# Case study: a helical minibinder against PhiH1 repressor

The target is PhiH1 repressor.

Target sequence: MRLSGSWQSVWDDRILEWMRENEGTGTPKEVHDSGLVRVSRTQVGRRMKKLAENGLLTHVGNGAYVITDEGKAYLDEEYDAEEGVYINGSGPTEPSTSADAETNDV

Starting binder, 87 residues: SNLPSVEELEKLAEEVLDKIGEYAKKYGKEELLEMKEDKEEDYAAVLEIYASGSPAEQRYYQSLLLDDLARQRRMLREIEEEEKKNQ

Predicted complex (target, then binder):
Amino acid sequence: MRLSGSWQSVWDDRILEWMRENEGTGTPKEVHDSGLVRVSRTQVGRRMKKLAENGLLTHVGNGAYVITDEGKAYLDEEYDAEEGVYINGSGPTEPSTSADAETNDV
Amino acid sequence: SNLPSVEELEKLAEEVLDKIGEYAKKYGKEELLEMKEDKEEDYAAVLEIYASGSPAEQRYYQSLLLDDLARQRRMLREIEEEEKKNQ
């Protein structure tokens, strides 16, 4: 179960999921045009800004955002978006370098 | 069907929204009033989709709504607990 923050809206998970599948990047226009959220481009933009203020996205200029390691960890149930901390045994160094073969090389 | 009516979901959402407004006044947290307005818009949009949706859409948007209401209830409990320490 994802540990969502009280600051989140019903659209935030869809935004983050779309961004992750879109090579980690996106603009409010692209997210809105995806059809995943049923609110205006302006509200999508507000949500993406709120996600960036809470560390799940980062703004990279020209209206574009990139999903952060924290944003990916949130979707994977490894980051607590309310407290802004990784869950015990989680982190940006998810065991891609450990004995876990699933993270060996993709 | 086993899906709740729009009116049942509206009632659940209204209960949470009213409590957000109550806590904003009781504890002087004006930021909760702004959040309440955003949630009102969000829940109205979700319920419109639910009311006209297929059963699959209704299950999906019911889940989204209920998850968000649970998040808000958790936040409200935490505010109340924190305010007890300060009183």

Every structure and every gain or loss described here was computed by a structure prediction model, not measured in a laboratory, so whether any of these designs really binds is unknown.

## D42I + Y61I + R71K

This variant changed three binder residues: D42 on helix 2, and Y61 and R71 on helix 3. It was disfavored by the calculation, and the template, here the starting design, stayed as it was. The model could not place the binder reliably on the target before or after the changes, so no contact explains the result. In chemical terms, D42I replaced an acid with a greasy side chain, Y61I removed an aromatic ring and its hydroxyl, and R71K kept the positive charge in a different shape. Made together, the three cannot be ranked against one another.

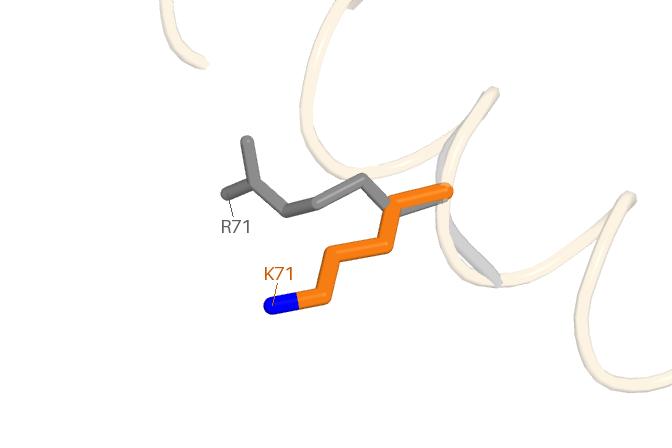
Close-up of R71K, with the old binder laid onto the new pose, the old side chain gray and the new one orange; target residues would be blue, but none is close enough to be drawn. Only one of the repeated predictions is pictured each time, with dashes for its possible hydrogen bonds; a bond that most other predictions lack is treated as absent in the text.

## D68N

D68 sits on helix 3 of the binder. Exchanging it for asparagine removed a negative charge while keeping nearly the same size and shape. The variant came out behind in the prediction, and aspartate stayed in the template. Neither version had a dependable placement on the target, so the contacts cannot say what the charge was doing. Because this was a single change, though, the loss can be assigned to it, at least in this template.

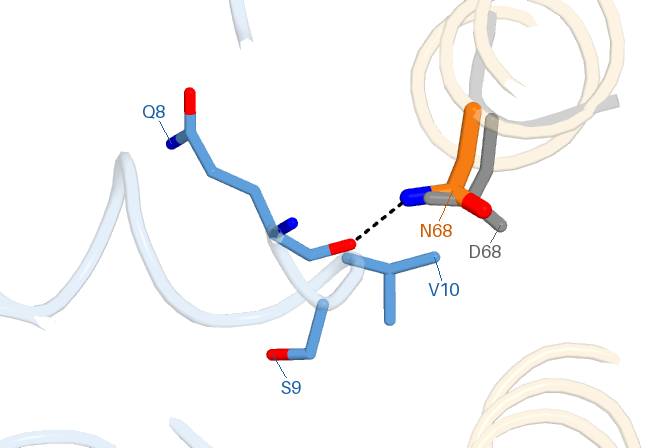
Close-up of D68N, with target residues Q8, S9 and V10 drawn.

## D42N + Y61F + Q72K

Here D42 on helix 2 became its neutral amide counterpart, Y61 on helix 3 lost only its hydroxyl, and Q72, also on helix 3, gained a positive charge. Predicted affinity was lower than the template's, and none of the three was carried forward. These replacements at D42 and Y61 were gentler than isoleucine, yet the combination still fell behind. With no trustworthy pose on either side of the comparison, the cause stays open, and no single change can be blamed.

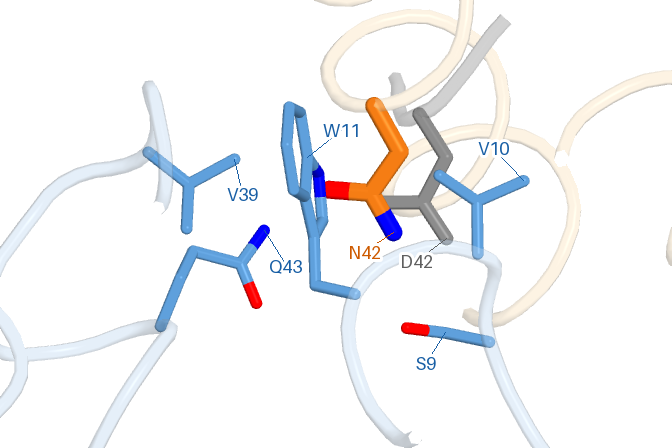
Close-up of D42N, with target residues S9, V10, W11, V39 and Q43 drawn.

## E78V

E78 lies toward the end of helix 3 in the binder. Valine took away its negative charge and left a shorter, hydrophobic side chain. The calculation neither favored nor disfavored the variant, and the template kept glutamate. The binder's position on the target was uncertain in both versions, so it is unclear whether this residue faced the target at all. The prediction showed only that the change was tolerated in this template.

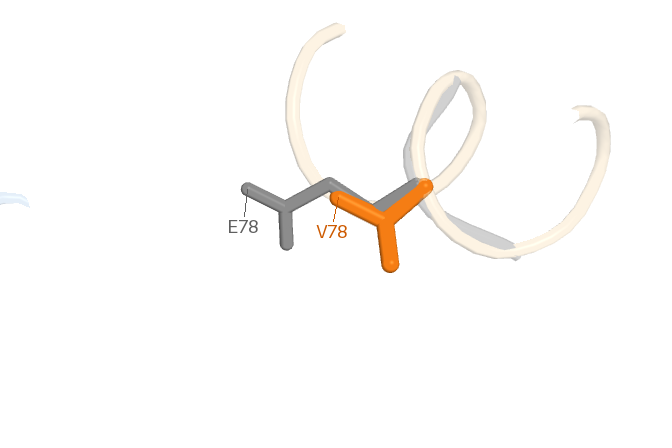
Close-up of E78V, with the old binder laid onto the new pose; no target residue is close enough to be drawn.

## L64T

L64, on helix 3 of the binder, was replaced by threonine, which is smaller and carries a hydroxyl. Predicted affinity was essentially unchanged, and leucine stayed in the template. Leucine's own contacts could not be read, but threonine was modelled resting against the target's V10. Threonine keeps a methyl group that can sit beside valine, which may be why the loss of bulk cost nothing noticeable.

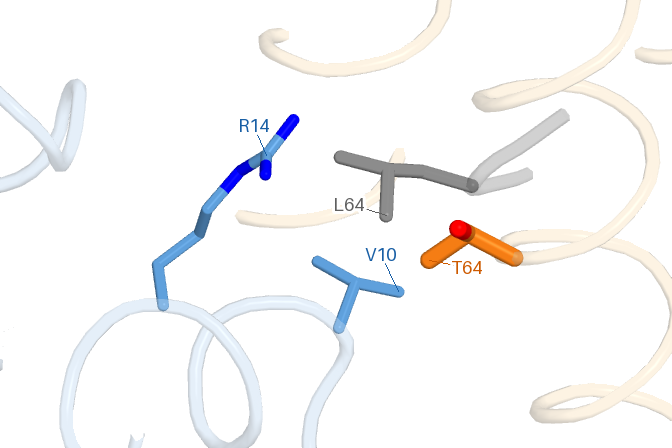
Close-up of L64T, with target residues V10 and R14 drawn.

## I49N

I49 sits on helix 2 of the binder. Asparagine put a short polar amide where there had been a branched hydrophobic side chain. The variant was disfavored by the calculation, and isoleucine was retained. No reliable contacts were available for either residue. The result therefore counts against asparagine at this position in this template, without showing which target residue, if any, was involved.

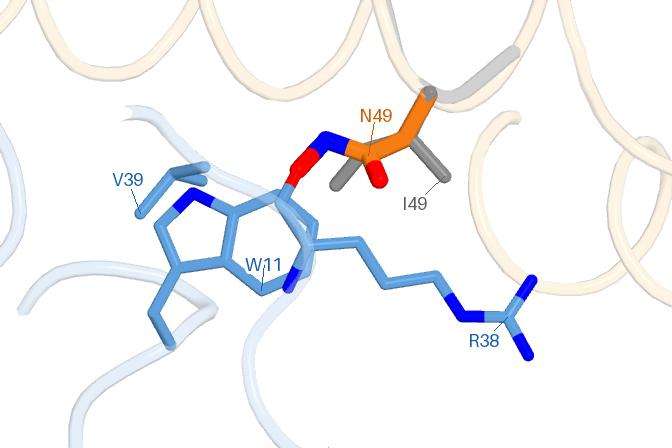
Close-up of I49N, with the old binder laid onto the new pose and target residues W11, R38 and V39 drawn.

## R74N

R74, on helix 3 of the binder, has a long, positively charged side chain; asparagine is short and neutral. The variant ran level with the template in the prediction, and arginine was kept. The model gave no firm placement for either version. Losing a charge of this size without penalty suggests that arginine was not contributing much in this uncertain starting arrangement, though that says little about a better-defined one.

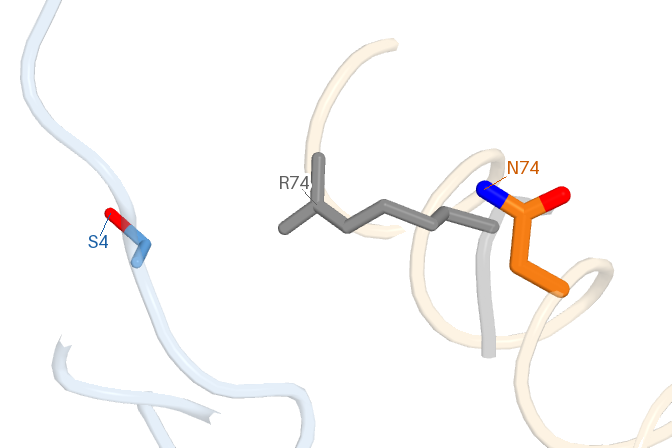
Close-up of R74N, with target residue S4 drawn.

## V46S

V46 is on helix 2 of the binder. Serine is smaller than valine and polar, so the change removed hydrophobic surface. Predicted affinity decreased, and valine stayed in the template. The pose was too uncertain to show what either side chain touched. A single change caused the drop, so the prediction did prefer valine here, whether for contact with the target or for the binder's own folding.

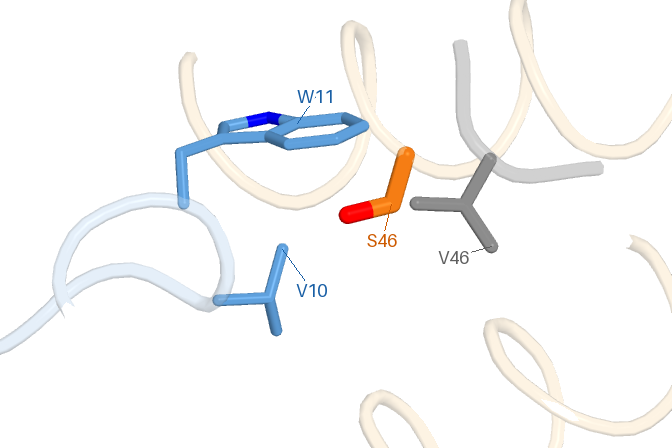
Close-up of V46S, with target residues V10 and W11 drawn.

## D68T

This variant returned to D68 on helix 3, now with threonine, which is neutral like asparagine but branched and a little smaller. It came out behind in the prediction, and the template kept aspartate. Contacts were again unreadable on both sides. Two different neutral replacements had now lost to aspartate in the same template, so the acid was the computed preference in that setting.

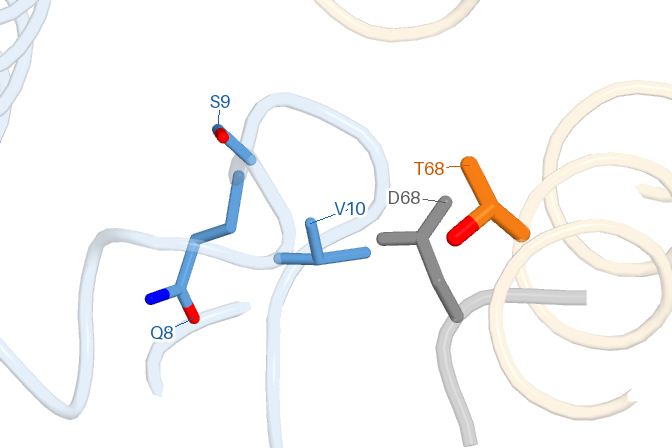
Close-up of D68T, with target residues Q8, S9 and V10 drawn.

## K39N + E40K + A45G

All three changes fell on helix 2 of the binder: K39N removed a positive charge, E40K reversed a negative one, and A45G trimmed a methyl group. The variant was favored by the calculation and became the new template, carrying all three forward. Its contacts could now be read. N39 grazed the target's Q8 and S9, K40 had no lasting contact, and G45 lightly touched W11 and R38. Such slight contacts do not account for the gain, and with three changes together none can claim it.

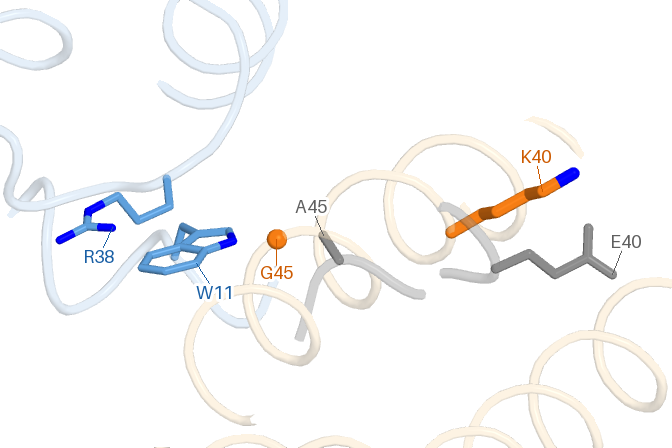
Close-up of A45G and E40K, with target residues W11 and R38 drawn.

## A70K

A70, on helix 3, made no lasting contact with the target in the new template. Lysine gave this small position a long, charged side chain. The variant was strongly disfavored by the calculation, and alanine stayed. With lysine in place, the model no longer settled on a reliable pose. Since alanine was not touching the target, the harm may have come from fitting bulk and charge into the binder itself, though the contacts do not show this.

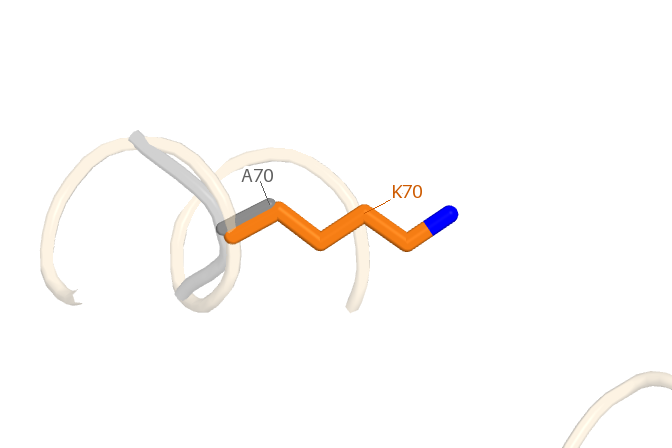
Close-up of A70K, with the variant laid onto the earlier design's pose; no target residue is close enough to be drawn.

## R71M

R71 sits on helix 3 of the binder, and methionine replaced it with an uncharged side chain. Predicted affinity was far lower, and arginine was kept. In the template, R71 lay against the target's S4 and S6 and its side chain hydrogen-bonded to the backbone of G5. With methionine the pose became unreliable. A likely reason is that methionine cannot supply the hydrogen bonds that this polar, serine-rich loop can accept.

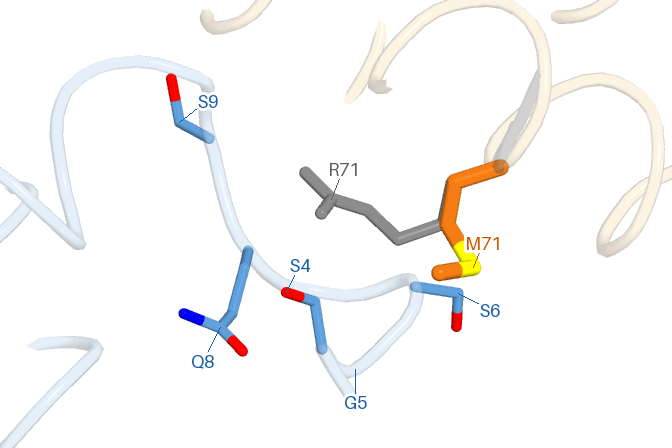
Close-up of R71M, with the variant laid onto the earlier design's pose and target residues S4, G5, S6, Q8 and S9 drawn.

## I49Q

Position 49 on helix 2 was changed again, this time from isoleucine to glutamine. The variant came out far ahead in the prediction and became the new template. Isoleucine had rested against the target's W11 and R38; glutamine gave up the tryptophan but stayed against R38 and added a hydrogen bond to it. Elsewhere, binder Y61 gained a hydrogen bond to the target's R14, and R71 reached Q8. A polar side chain probably suits an arginine neighbor better than a purely greasy one. Asparagine, also an amide but shorter, had fallen behind at this position in the earlier, poorly placed template.

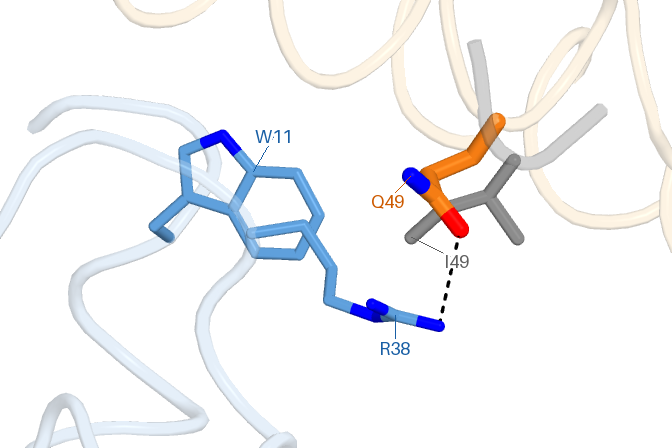
Close-up of I49Q, with target residues W11 and R38 drawn.

## D68N on the new template

The aspartate-to-asparagine change on helix 3 was now made in the improved template. This time predicted affinity was higher, and N68 was carried forward. D68 had rested against the target's V10; N68 kept that contact and added a side-chain hydrogen bond to the V10 backbone. Helix 2 also shifted its contacts: E34 gained a salt bridge with the target's R46, while D38 lost its salt bridge with R47 and its hydrogen bond to Q43, now lying against Q43 instead. E41 moved from Q43 to rest against V39. The neutral amide presumably suited this spot only once the binder was well placed, which would fit its earlier loss.

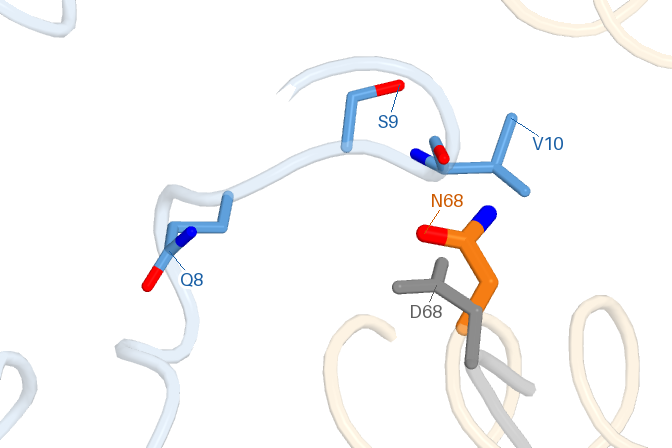
Close-up of D68N, with target residues Q8, S9 and V10 drawn.

## P4L + E30K + Q49I

This variant changed P4 in a loop and E30 on helix 2, and returned position 49 to isoleucine. It was disfavored by the calculation, and the template was unchanged. Neither P4 nor E30 had a lasting contact with the target, and their replacements made none. Q49 had hydrogen-bonded to the target's R14 and lain against R38; I49 lost that bond and rested against W11 and R38. E34 also lost its salt bridge with R46, while D38 regained its bond to Q43 and its salt bridge with R47. The lost polar contact at position 49 is a plausible contributor, but the changes were not separated.

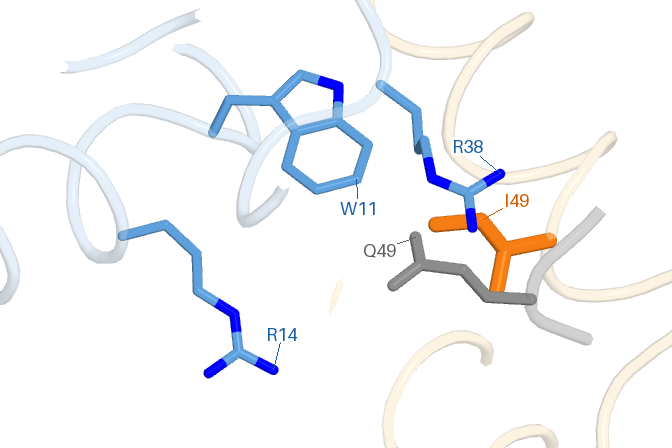
Close-up of Q49I, with target residues W11, R14 and R38 drawn.

## V46A

V46 on helix 2 was shortened to alanine, which is still hydrophobic but smaller. Predicted affinity dropped sharply, and valine remained. In the template V46 lay against the target's W11; with alanine, the model lost its reliable pose. Alanine probably offers too little surface to cover the large tryptophan ring, a reading that also fits serine's earlier loss here.

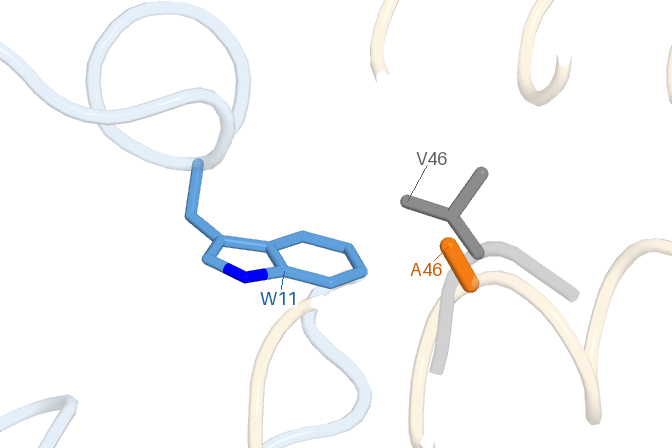
Close-up of V46A, with target residue W11 drawn.

## Y43W

Y43, on helix 2 of the binder, had no lasting contact with the target, and neither did the bulkier tryptophan that replaced it. Even so, the variant came out far behind in the prediction, and tyrosine stayed. The visible damage lay elsewhere: D42 lost its hydrogen bond to the target's S9, R71 no longer rested against S6, and R74 lost its hydrogen bond to the S4 backbone. The larger ring may have disturbed how the binder's helices sit, an indirect effect.

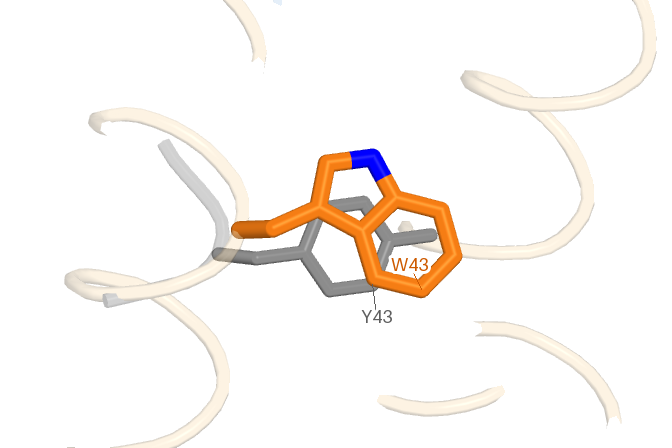
Close-up of Y43W; no target residue is close enough to be drawn.

## E48Q + R71Q + E78W

This variant neutralized E48 on helix 2 and R71 on helix 3, and put a large aromatic at E78, also on helix 3. It was strongly disfavored by the calculation, and none of the changes was kept. Position 48 only grazed the target's R38 before and after. Q71 kept a hydrogen bond to S4 and contact with S6 and Q8, but lost G5 and the hydrogen bond to the Q8 backbone. W78 lost glutamate's hydrogen bond to S6, though it also removed a like charge close to the target's E82. Y61 gained contact with R14, which did not make up the difference. The shares of blame cannot be separated.

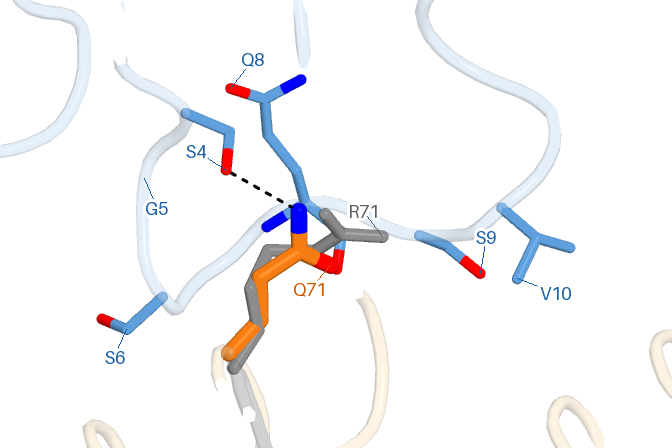
Close-up of R71Q, with target residues S4, G5, S6, Q8, S9 and V10 drawn.

## The overall best

The best design was the template that emerged from the second D68N variant. It carried K39N, E40K, A45G, I49Q and D68N, and its predicted affinity was far higher than the starting design's.

Final binder: SNLPSVEELEKLAEEVLDKIGEYAKKYGKEELLEMKEDNKEDYAGVLEQYASGSPAEQRYYQSLLLDNLARQRRMLREIEEEEKKNQ

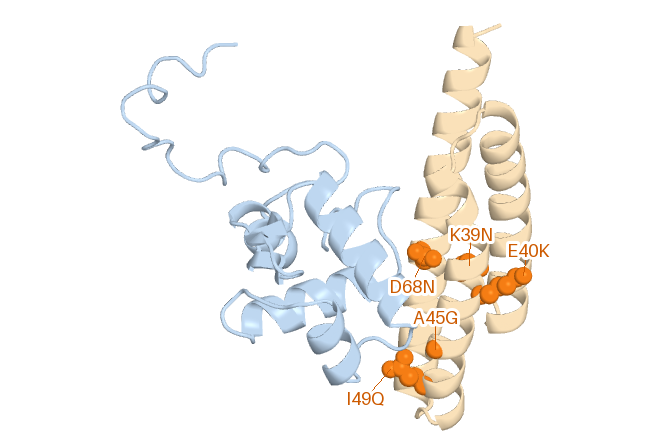
The whole final complex, with the target pale blue, the binder pale orange, and the side chains that differ from the start shown as orange spheres.

## What this target wants from a binder

The predictions favored two binder helices with different jobs. On helix 3, the target's loop from S4 to V10 called for polar reach. Arginine at 71 had the clearest support: methionine alone was far worse, and lysine and glutamine lost in combinations. R74 hydrogen-bonded to the S4 backbone and paired with E82 in the final model, although replacing it had cost nothing in the starting design. Asparagine at 68 was favored beside V10, but only in the improved template, and L64 added hydrophobic contact there.

On helix 2, V46 should keep enough hydrophobic bulk to cover W11, since both serine and alanine lost. Glutamine at 49 was favored near R14 and R38. The acids E34, D38 and E41 faced R46, Q43 and S40, a sensible match in charge and polarity that no variant tested. D42, bonded to S9 and W11, and Y61, bonded to R14, also look worth keeping, but their replacements were tried only in combinations.

The predictions advise against a long charged side chain at 70 or extra bulk at 43, even though neither position touched the target. They also suggest retesting a polar change once the pose is well defined, because asparagine at 68 lost in one template and gained in another.